Design review of a minibinder against a Paenibacillus UvdE-family UV endonuclease

The starting design was a 92-residue minibinder that gripped its target, a UvdE-family UV endonuclease from Paenibacillus or possibly one domain of it, along two strands and a helix. Every structure and binding outcome here came from computation, not experiment.

Target sequence: MTLENDDKTFTAQETLAVCQNLGVPMVLDIHHQWVNNDGEKPWELWSDILKTWQGNLAQADATLDQPLPPKIHVSSPKSPTELRSHADGVEVAPLLAFLREIAPYTPALDVMIEAKSKDTALFDLMKDLSNFSEEGVKILSEASVEVLA

Starting binder: HPLRINFGVRDDDDDDVRSRAYFEYEFVLPDDDDDDDDGYAFLFVYPEIFGDATLFRVSIEADDDLNDDQKARLREIIEDVIAEARRIFRSR

This is the structural model for those sequences.
Amino acid sequence: MTLENDDKTFTAQETLAVCQNLGVPMVLDIHHQWVNNDGEKPWELWSDILKTWQGNLAQADATLDQPLPPKIHVSSPKSPTELRSHADGVEVAPLLAFLREIAPYTPALDVMIEAKSKDTALFDLMKDLSNFSEEGVKILSEASVEVLA
Amino acid sequence: HPLRINFGVRDDDDDDVRSRAYFEYEFVLPDDDDDDDDGYAFLFVYPEIFGDATLFRVSIEADDDLNDDQKARLREIIEDVIAEARRIFRSR
Repeated sequence: MTLENDDKTFTAQETLAVCQNLGVPMVLDIHHQWVNNDGEKPWELWSDILKTWQGNLAQADATLDQPLPPKIHVSSPKSPTELRSHADGVEVAPLLAFLREIAPYTPALDVMIEAKSKDTALFDLMKDLSNFSEEGVKILSEASVEVLA
Repeated sequence: HPLRINFGVRDDDDDDVRSRAYFEYEFVLPDDDDDDDDGYAFLFVYPEIFGDATLFRVSIEADDDLNDDQKARLREIIEDVIAEARRIFRSR
């Protein structure tokens, strides 16, 4: 079982407290945290979020040869009247800022892109990431990258 | 040491995974101290694939004007739902 933070009721910090109490992994949704927070940056919670993936309960029923990597979600806005404008390329910059902050102590991360355009959203994100190849972003495949601190 | 990232993609309209295996629970959160402003919340349970494993993700959608008592009750409900789902979906 995992629990994801929502965009209006429980902040990422409140969701983390529930995950810690239950011993379940937290799925951080970056966009939800941006619009529903207690004034924190998302990377400020990450070390505790990462610990929810490393707990015995998180790994206990997995018949895996390896530990589960942590997973986050990156969503498109659902509200047509959102308060923050949604510009091309801006989503890459905030996402990359988060990735760079966590990179020193996070060896692996899975990122789920939730968007109506499916594979097109992934291709556009990978294209945008390739523009940072001289700034510590290495393209590994059509759907994987490395980020240096 | 670099951070290795793998991307996945999910369509908002892709029903193969979401609609087949998700549970949806609706809750009414009474406001005992005030007028008749009840709160409403939904808990969604989705299957999510991690390599060879399937985990279940809980997501919440609720009114944005819940008071502290309603939020505390909703937290208890979330904890109860997760504990029961964990018992049901455990492989053994």

The binder's first strand ran between target strands around Val111 and Val145, hydrogen bonding to both backbones. Its fourth strand paired with the target's N-terminus, and its second helix lay against target Phe10, Val18 and Leu22. Each mutant carried swaps in the binder and was compared with the current lead, initially this design.

The first mutant was p.Arg75Gly/p.Glu79Gln, in the second helix, where Arg75 packed on target Phe10 and Val18, and Glu79 on target Leu22. It was a poorer predicted binder. Gln79 added a hydrogen bond to target Asn21, but Gly75 only grazed Phe10. Glycine probably cost both packing and helix stability.

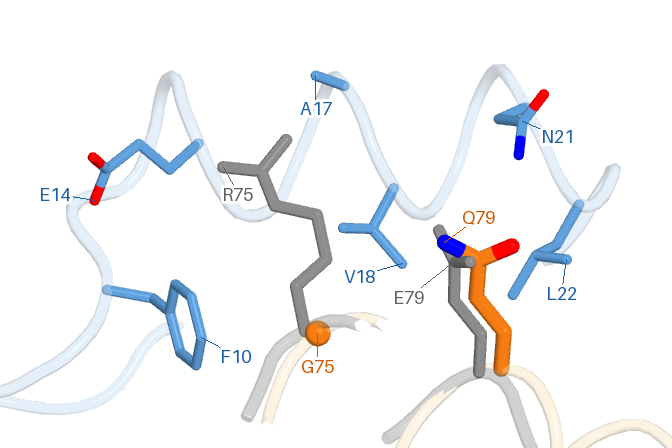
The p.Arg75Gly/p.Glu79Gln swaps near target Phe10, Val18, Asn21 and Leu22, with old side chains gray, new ones orange and target residues blue. These views use one predicted model apiece and draw its polar contacts as dashes; only those that persist from model to model count as bonds in the text.

In p.Val58Ile/p.Ile78Asp, both original residues touched target Leu3; Val58 also paired with the backbone of target Thr2 and Glu4, and Ile78 met target Phe10. The modelled interface deteriorated. Ile58 lost the Glu4 bond, Asp78 left both hydrophobic partners, and binder Lys71 lost its contacts. A charge in this greasy patch was a plausible cause.

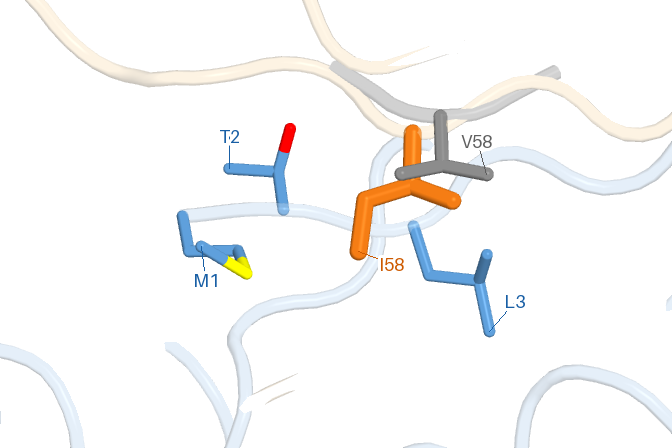
The p.Val58Ile swap beside target Met1, Thr2 and Leu3.

Next came p.Pro2Asn/p.Leu3Ile. Binder Pro2 rested on target Glu146 and Leu148, and binder Leu3 sat among target Leu99, Ile102, Ala103, Thr106 and Ala108. The pair was inferior by the score. Asn2 hydrogen bonded to Glu146, while Ile3 traded Leu99 for target Leu109 and Val147. The contacts did not explain the decline.

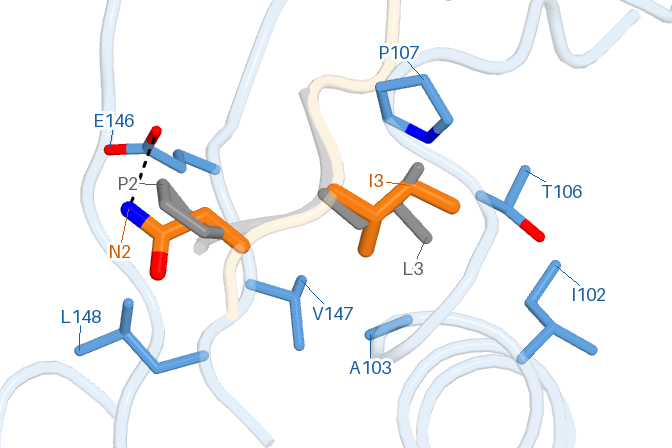
The p.Pro2Asn/p.Leu3Ile swaps with target Ile102, Ala103, Glu146 and Val147.

The swap p.Arg57Lys altered a fourth-strand residue that formed a salt bridge with target Glu4 and packed on target Val27 and His73. Predicted binding was about the same, and the lead stayed. Lysine kept the bridge and hydrogen bonded to His73, suggesting that either positive side chain served.

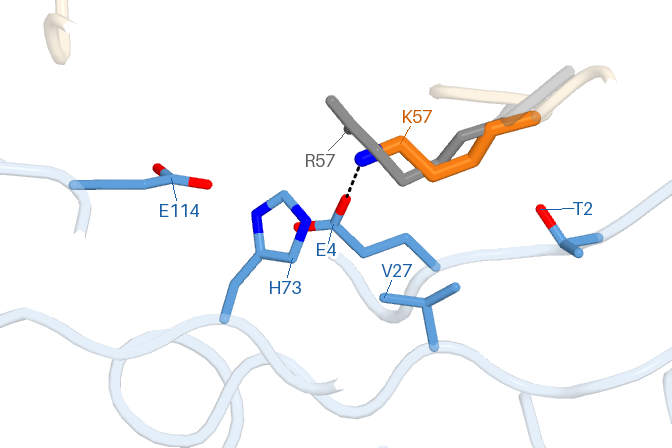
The p.Arg57Lys swap near target Glu4, Val27 and His73.

With p.Glu79Ile, the helix residue lying on target Leu22 changed alone. This was a better predicted binder and became the current lead. Ile79 kept that contact, and binder Ile49 gained a backbone bond to target Lys71. A hydrocarbon side chain presumably suited the leucine better than a carboxylate did.

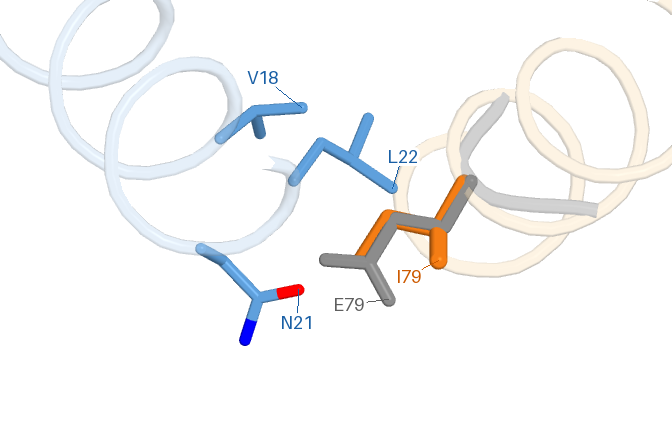
The p.Glu79Ile swap beside target Val18, Asn21 and Leu22.

The mutant p.Leu3Ile/p.Asp12Tyr combined the swap in the pocket by target Ile102 with one at a loop residue lacking steady contacts. The modelled interface improved, and both were carried forward. Ile3 again reached target Leu109 and Val147. Tyr12 only brushed target Lys118, but binder Asp13 now bridged to that lysine and binder Asp14 bonded to target His86. The loop may have settled more favorably, though neither swap was isolated.

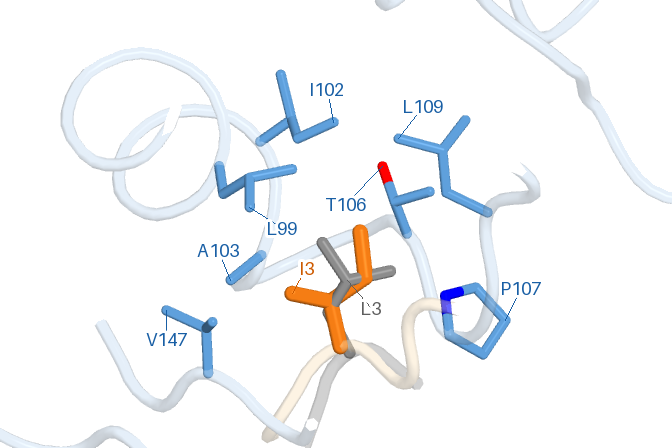
The p.Leu3Ile swap among target Leu99, Ile102, Leu109 and Val147.

In p.Arg4Gln/p.Phe56Leu, Arg4 had paired with the backbone of target Pro107 and Leu109 and packed on target Leu140, while Phe56 lay on target Met1 and bonded to target Thr2. The result was a far poorer predicted binder. Both replacements kept those contacts, leaving the cause unclear.

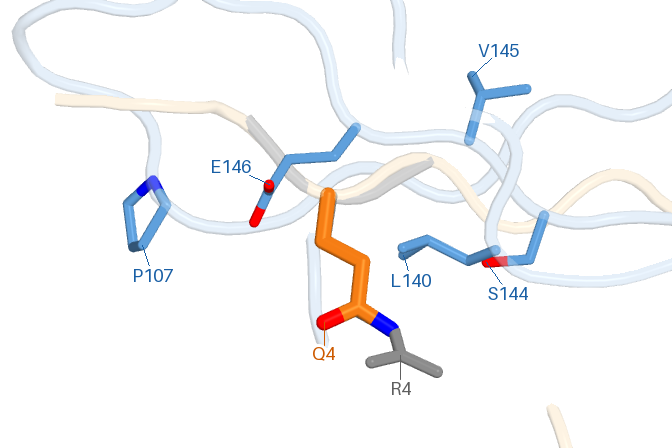
The p.Arg4Gln swap near target Pro107, Leu140 and Glu146.

The swap p.Arg10Asp reversed the charge of a loop residue that packed on target Met112 and, in the current lead, formed a salt bridge with target Glu114. By the score it was inferior. Asp10 placed like charges together, and binder Asp13 and Asp14 lost their links to the target. Repulsion probably displaced the loop.

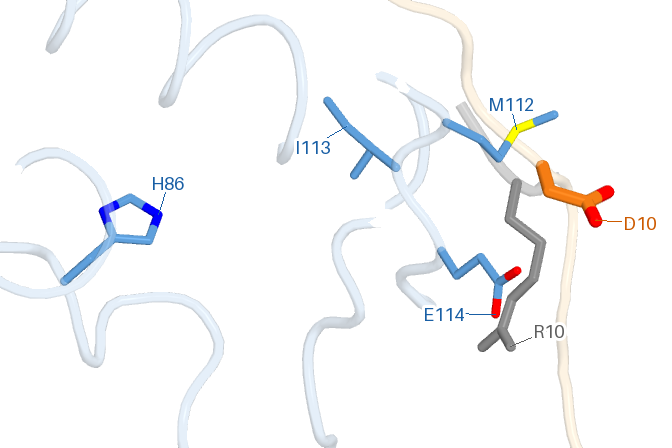
The p.Arg10Asp swap near target His86, Met112 and Glu114.

Then came p.Phe7Leu/p.Arg75Thr. Phe7 filled a broad hydrophobic pocket that included target Leu95, Val111, Ile113, Leu122, Leu125, Met126 and Leu129; Arg75 covered target Phe10 and Val18. The modelled interface deteriorated sharply. Of those pocket residues, Leu7 reached only Leu122 and Leu125, and Thr75 scarcely met its partners. Both smaller side chains likely left surface unfilled.

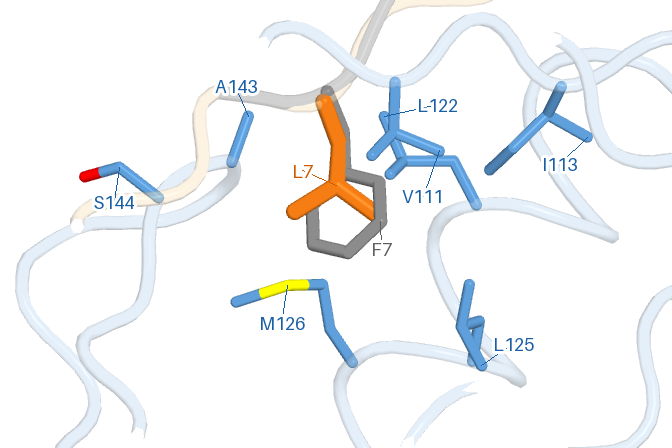
The p.Phe7Leu swap among target Val111, Ile113, Leu122, Leu125 and Met126.

The swap p.Asn6Ala trimmed a residue that held target Leu109 and Val111 through its backbone. The score hardly moved, and the swap was not kept. Alanine made the same bonds, so the amide side chain appeared dispensable.

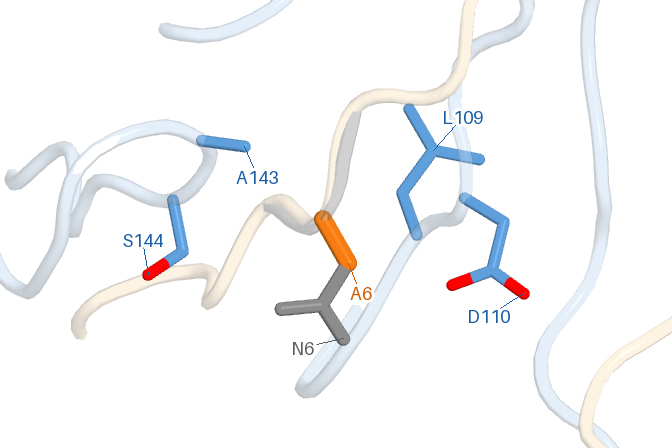
The p.Asn6Ala swap beside target Leu109, Asp110 and Ser144.

The mutant p.Phe56Tyr/p.Glu61Gln changed the ring on target Met1 and a fourth-strand residue with no steady contact. It was much inferior by the score. Tyr56 stayed on Met1 but lost one hydrogen bond to target Thr2, and Gln61 remained out of contact. The added hydroxyl may have fitted badly, although so small a contact change explained little.

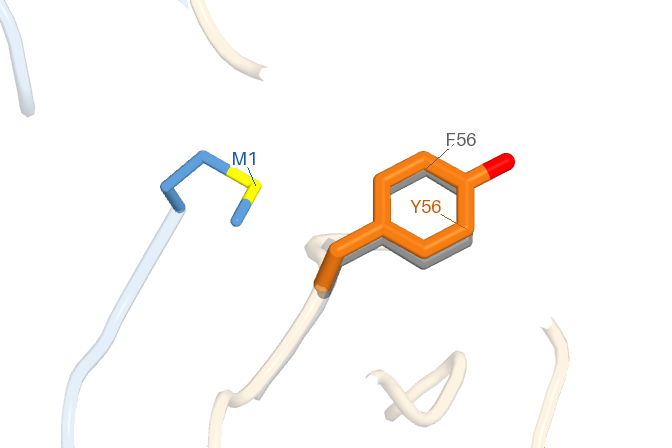
The p.Phe56Tyr swap beside target Met1.

In p.Leu55Arg/p.Arg86Lys, Leu55 had touched target Leu68. Arg86 had packed on target Met1, Val24 and Leu57, bonded to the backbone of target Leu22 and bridged to target Asp61. This was a much poorer predicted binder. Arg55 added target Trp53, but Lys86 kept only Leu22 and Val24. Lysine's shorter reach, or the new charge among hydrophobic residues, could have been responsible.

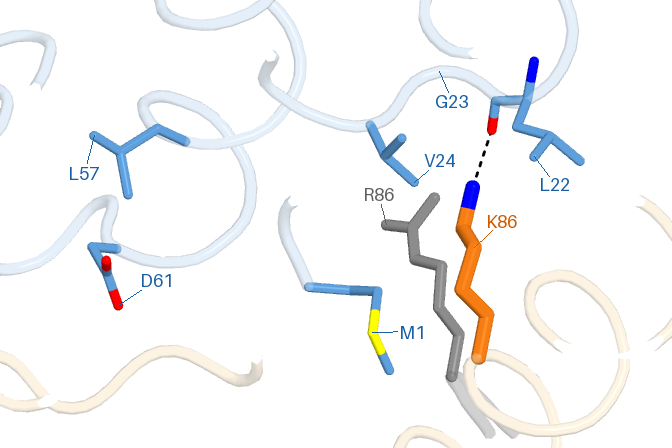
The p.Arg86Lys swap near target Met1, Leu22, Val24, Leu57 and Asp61.

The pair p.Arg10Gln/p.Phe50Arg replaced the partner of target Glu114 and a third-strand ring packed on target Thr2, Val27, Trp53 and Lys71. The modelled interface deteriorated greatly. Gln10 lost the salt bridge, and Arg50 turned toward target Asp110, leaving Thr2, Val27 and Trp53. Its new bridge apparently did not repay the combined losses.

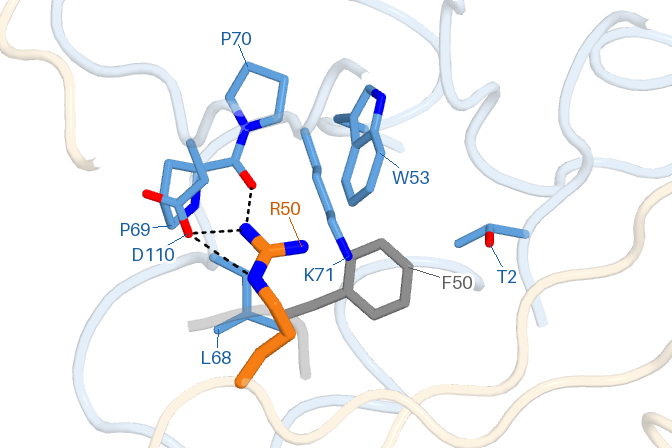
The p.Phe50Arg swap near target Trp53, Leu68, Lys71 and Asp110.

With p.Arg4Glu, the charge was reversed at the residue paired with target Pro107 and Leu109 and resting on target Leu140. Predicted binding was essentially unchanged, so the lead stood. Glu4 kept all those contacts. This tolerance hinted that p.Phe56Leu had been the costly half of the earlier pair.

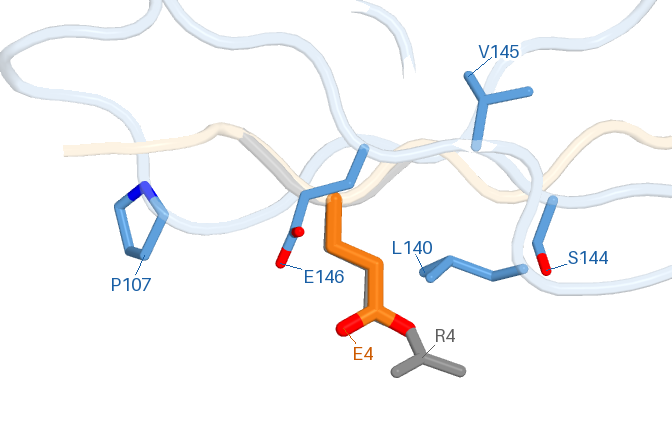
The p.Arg4Glu swap near target Pro107, Leu140 and Glu146.

In p.His1Gln/p.Gly8Thr, His1 had only skimmed target Ala103, Pro104, Val147 and Leu148, while Gly8 paired with the backbone of target Val111 and Ile113. The mutant was superior by the score and became the current lead. Neither position gained contacts. Threonine favors strands more than glycine does and may have steadied the pairing, but its share was not separated.

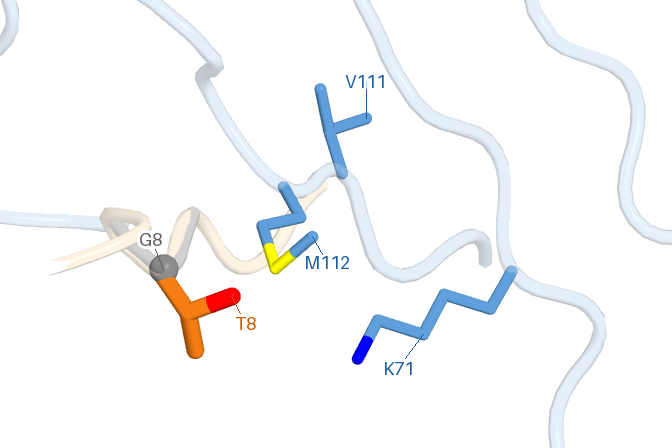
The p.Gly8Thr swap near target Lys71, Val111 and Met112.

The mutant p.Asn6Arg/p.Asp11Glu lengthened the residue paired with target Leu109 and Val111, and a loop residue that grazed target Lys118. It proved a far poorer predicted binder. Arg6 bridged to target Asp110, but Glu11 approached the like-charged target Asp119, and binder Asp14 left target His86. Repulsion in the loop or crowding by arginine may have outweighed the bridge.

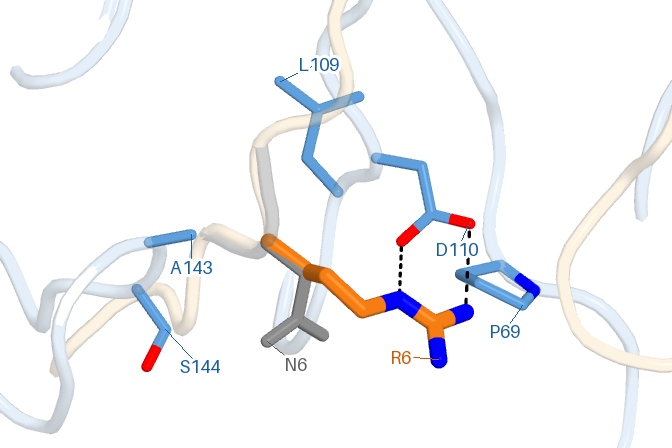
The p.Asn6Arg swap near target Pro69, Leu109 and Asp110.

The swap p.Ile49Glu changed a third-strand residue whose only contact was a backbone bond to target Lys71. The modelled interface deteriorated markedly. That bond survived, but binder Glu48 stopped packing on the lysine and binder Asp14 left target His86. The effect was probably indirect, perhaps through the binder's own hydrophobic packing.

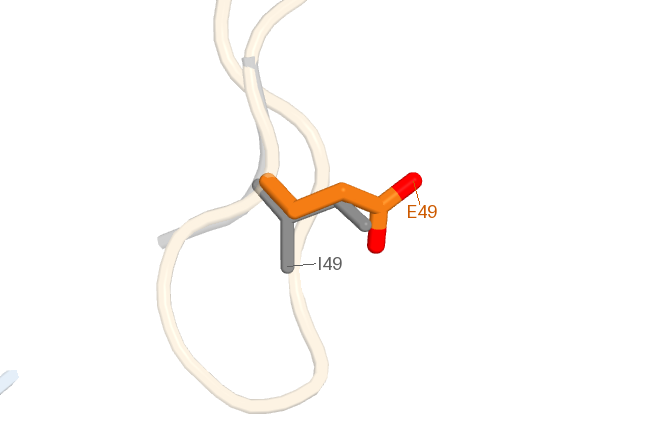
The p.Ile49Glu swap, with no target residue close enough to draw.

In p.Arg10Asp/p.Ala83Ile, Arg10 had bridged to target Glu114, and Ala83 had lightly touched target Leu22. The pair was far inferior by the score. Ile83 packed on Leu22, but Asp10 again faced Glu114 and the His86 contact on the target vanished. The added packing evidently did not offset the likely repulsion.

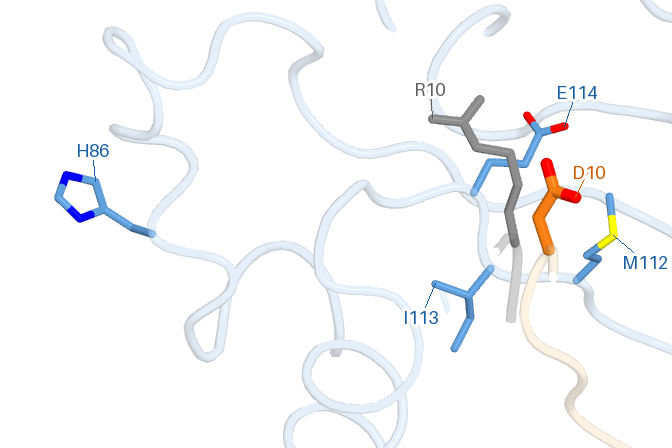
The p.Arg10Asp swap beside target Met112, Ile113 and Glu114.

The best design overall was p.His1Gln/p.Leu3Ile/p.Gly8Thr/p.Asp12Tyr/p.Glu79Ile, a far better predicted binder than the start, with a confidently modelled interface.

Final binder: QPIRINFTVRDYDDDDVRSRAYFEYEFVLPDDDDDDDDGYAFLFVYPEIFGDATLFRVSIEADDDLNDDQKARLREIIIDVIAEARRIFRSR

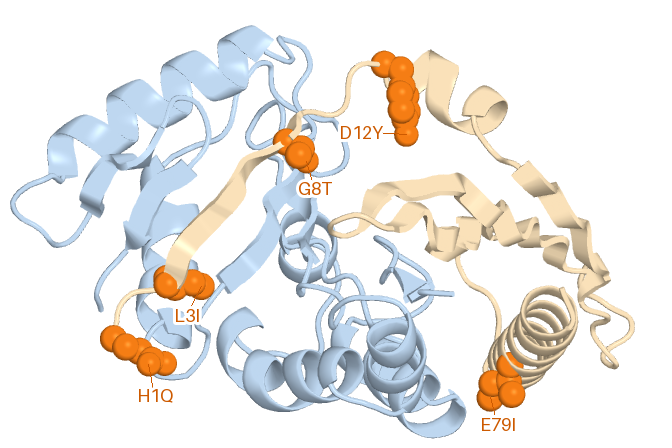
The final complex, with the target pale blue, the binder pale orange and side chains that differ from the start as orange spheres.

The predictions favored backbone pairing along the binder's first and fourth strands, backed by hydrophobic side chains: Ile3 and Ile5, a large ring at 7, and Ile78, Ile79 and Ile82 over target Leu3, Phe10 and Leu22. They favored positive residues at binder positions 10 and 57, facing target Glu114 and Glu4. Binder Phe50, Phe56, Arg75 and Arg86 looked worth keeping, although the evidence there, as for Phe7, Ile78 and the adopted Ile3 and Thr8, came from paired swaps. Position 4 tolerated charge reversal, and position 6 tolerated alanine. The models argued against acids at binder positions 10, 49 and probably 78, against shrinking well-packed side chains, and against trading established contacts for a salt bridge to target Asp110.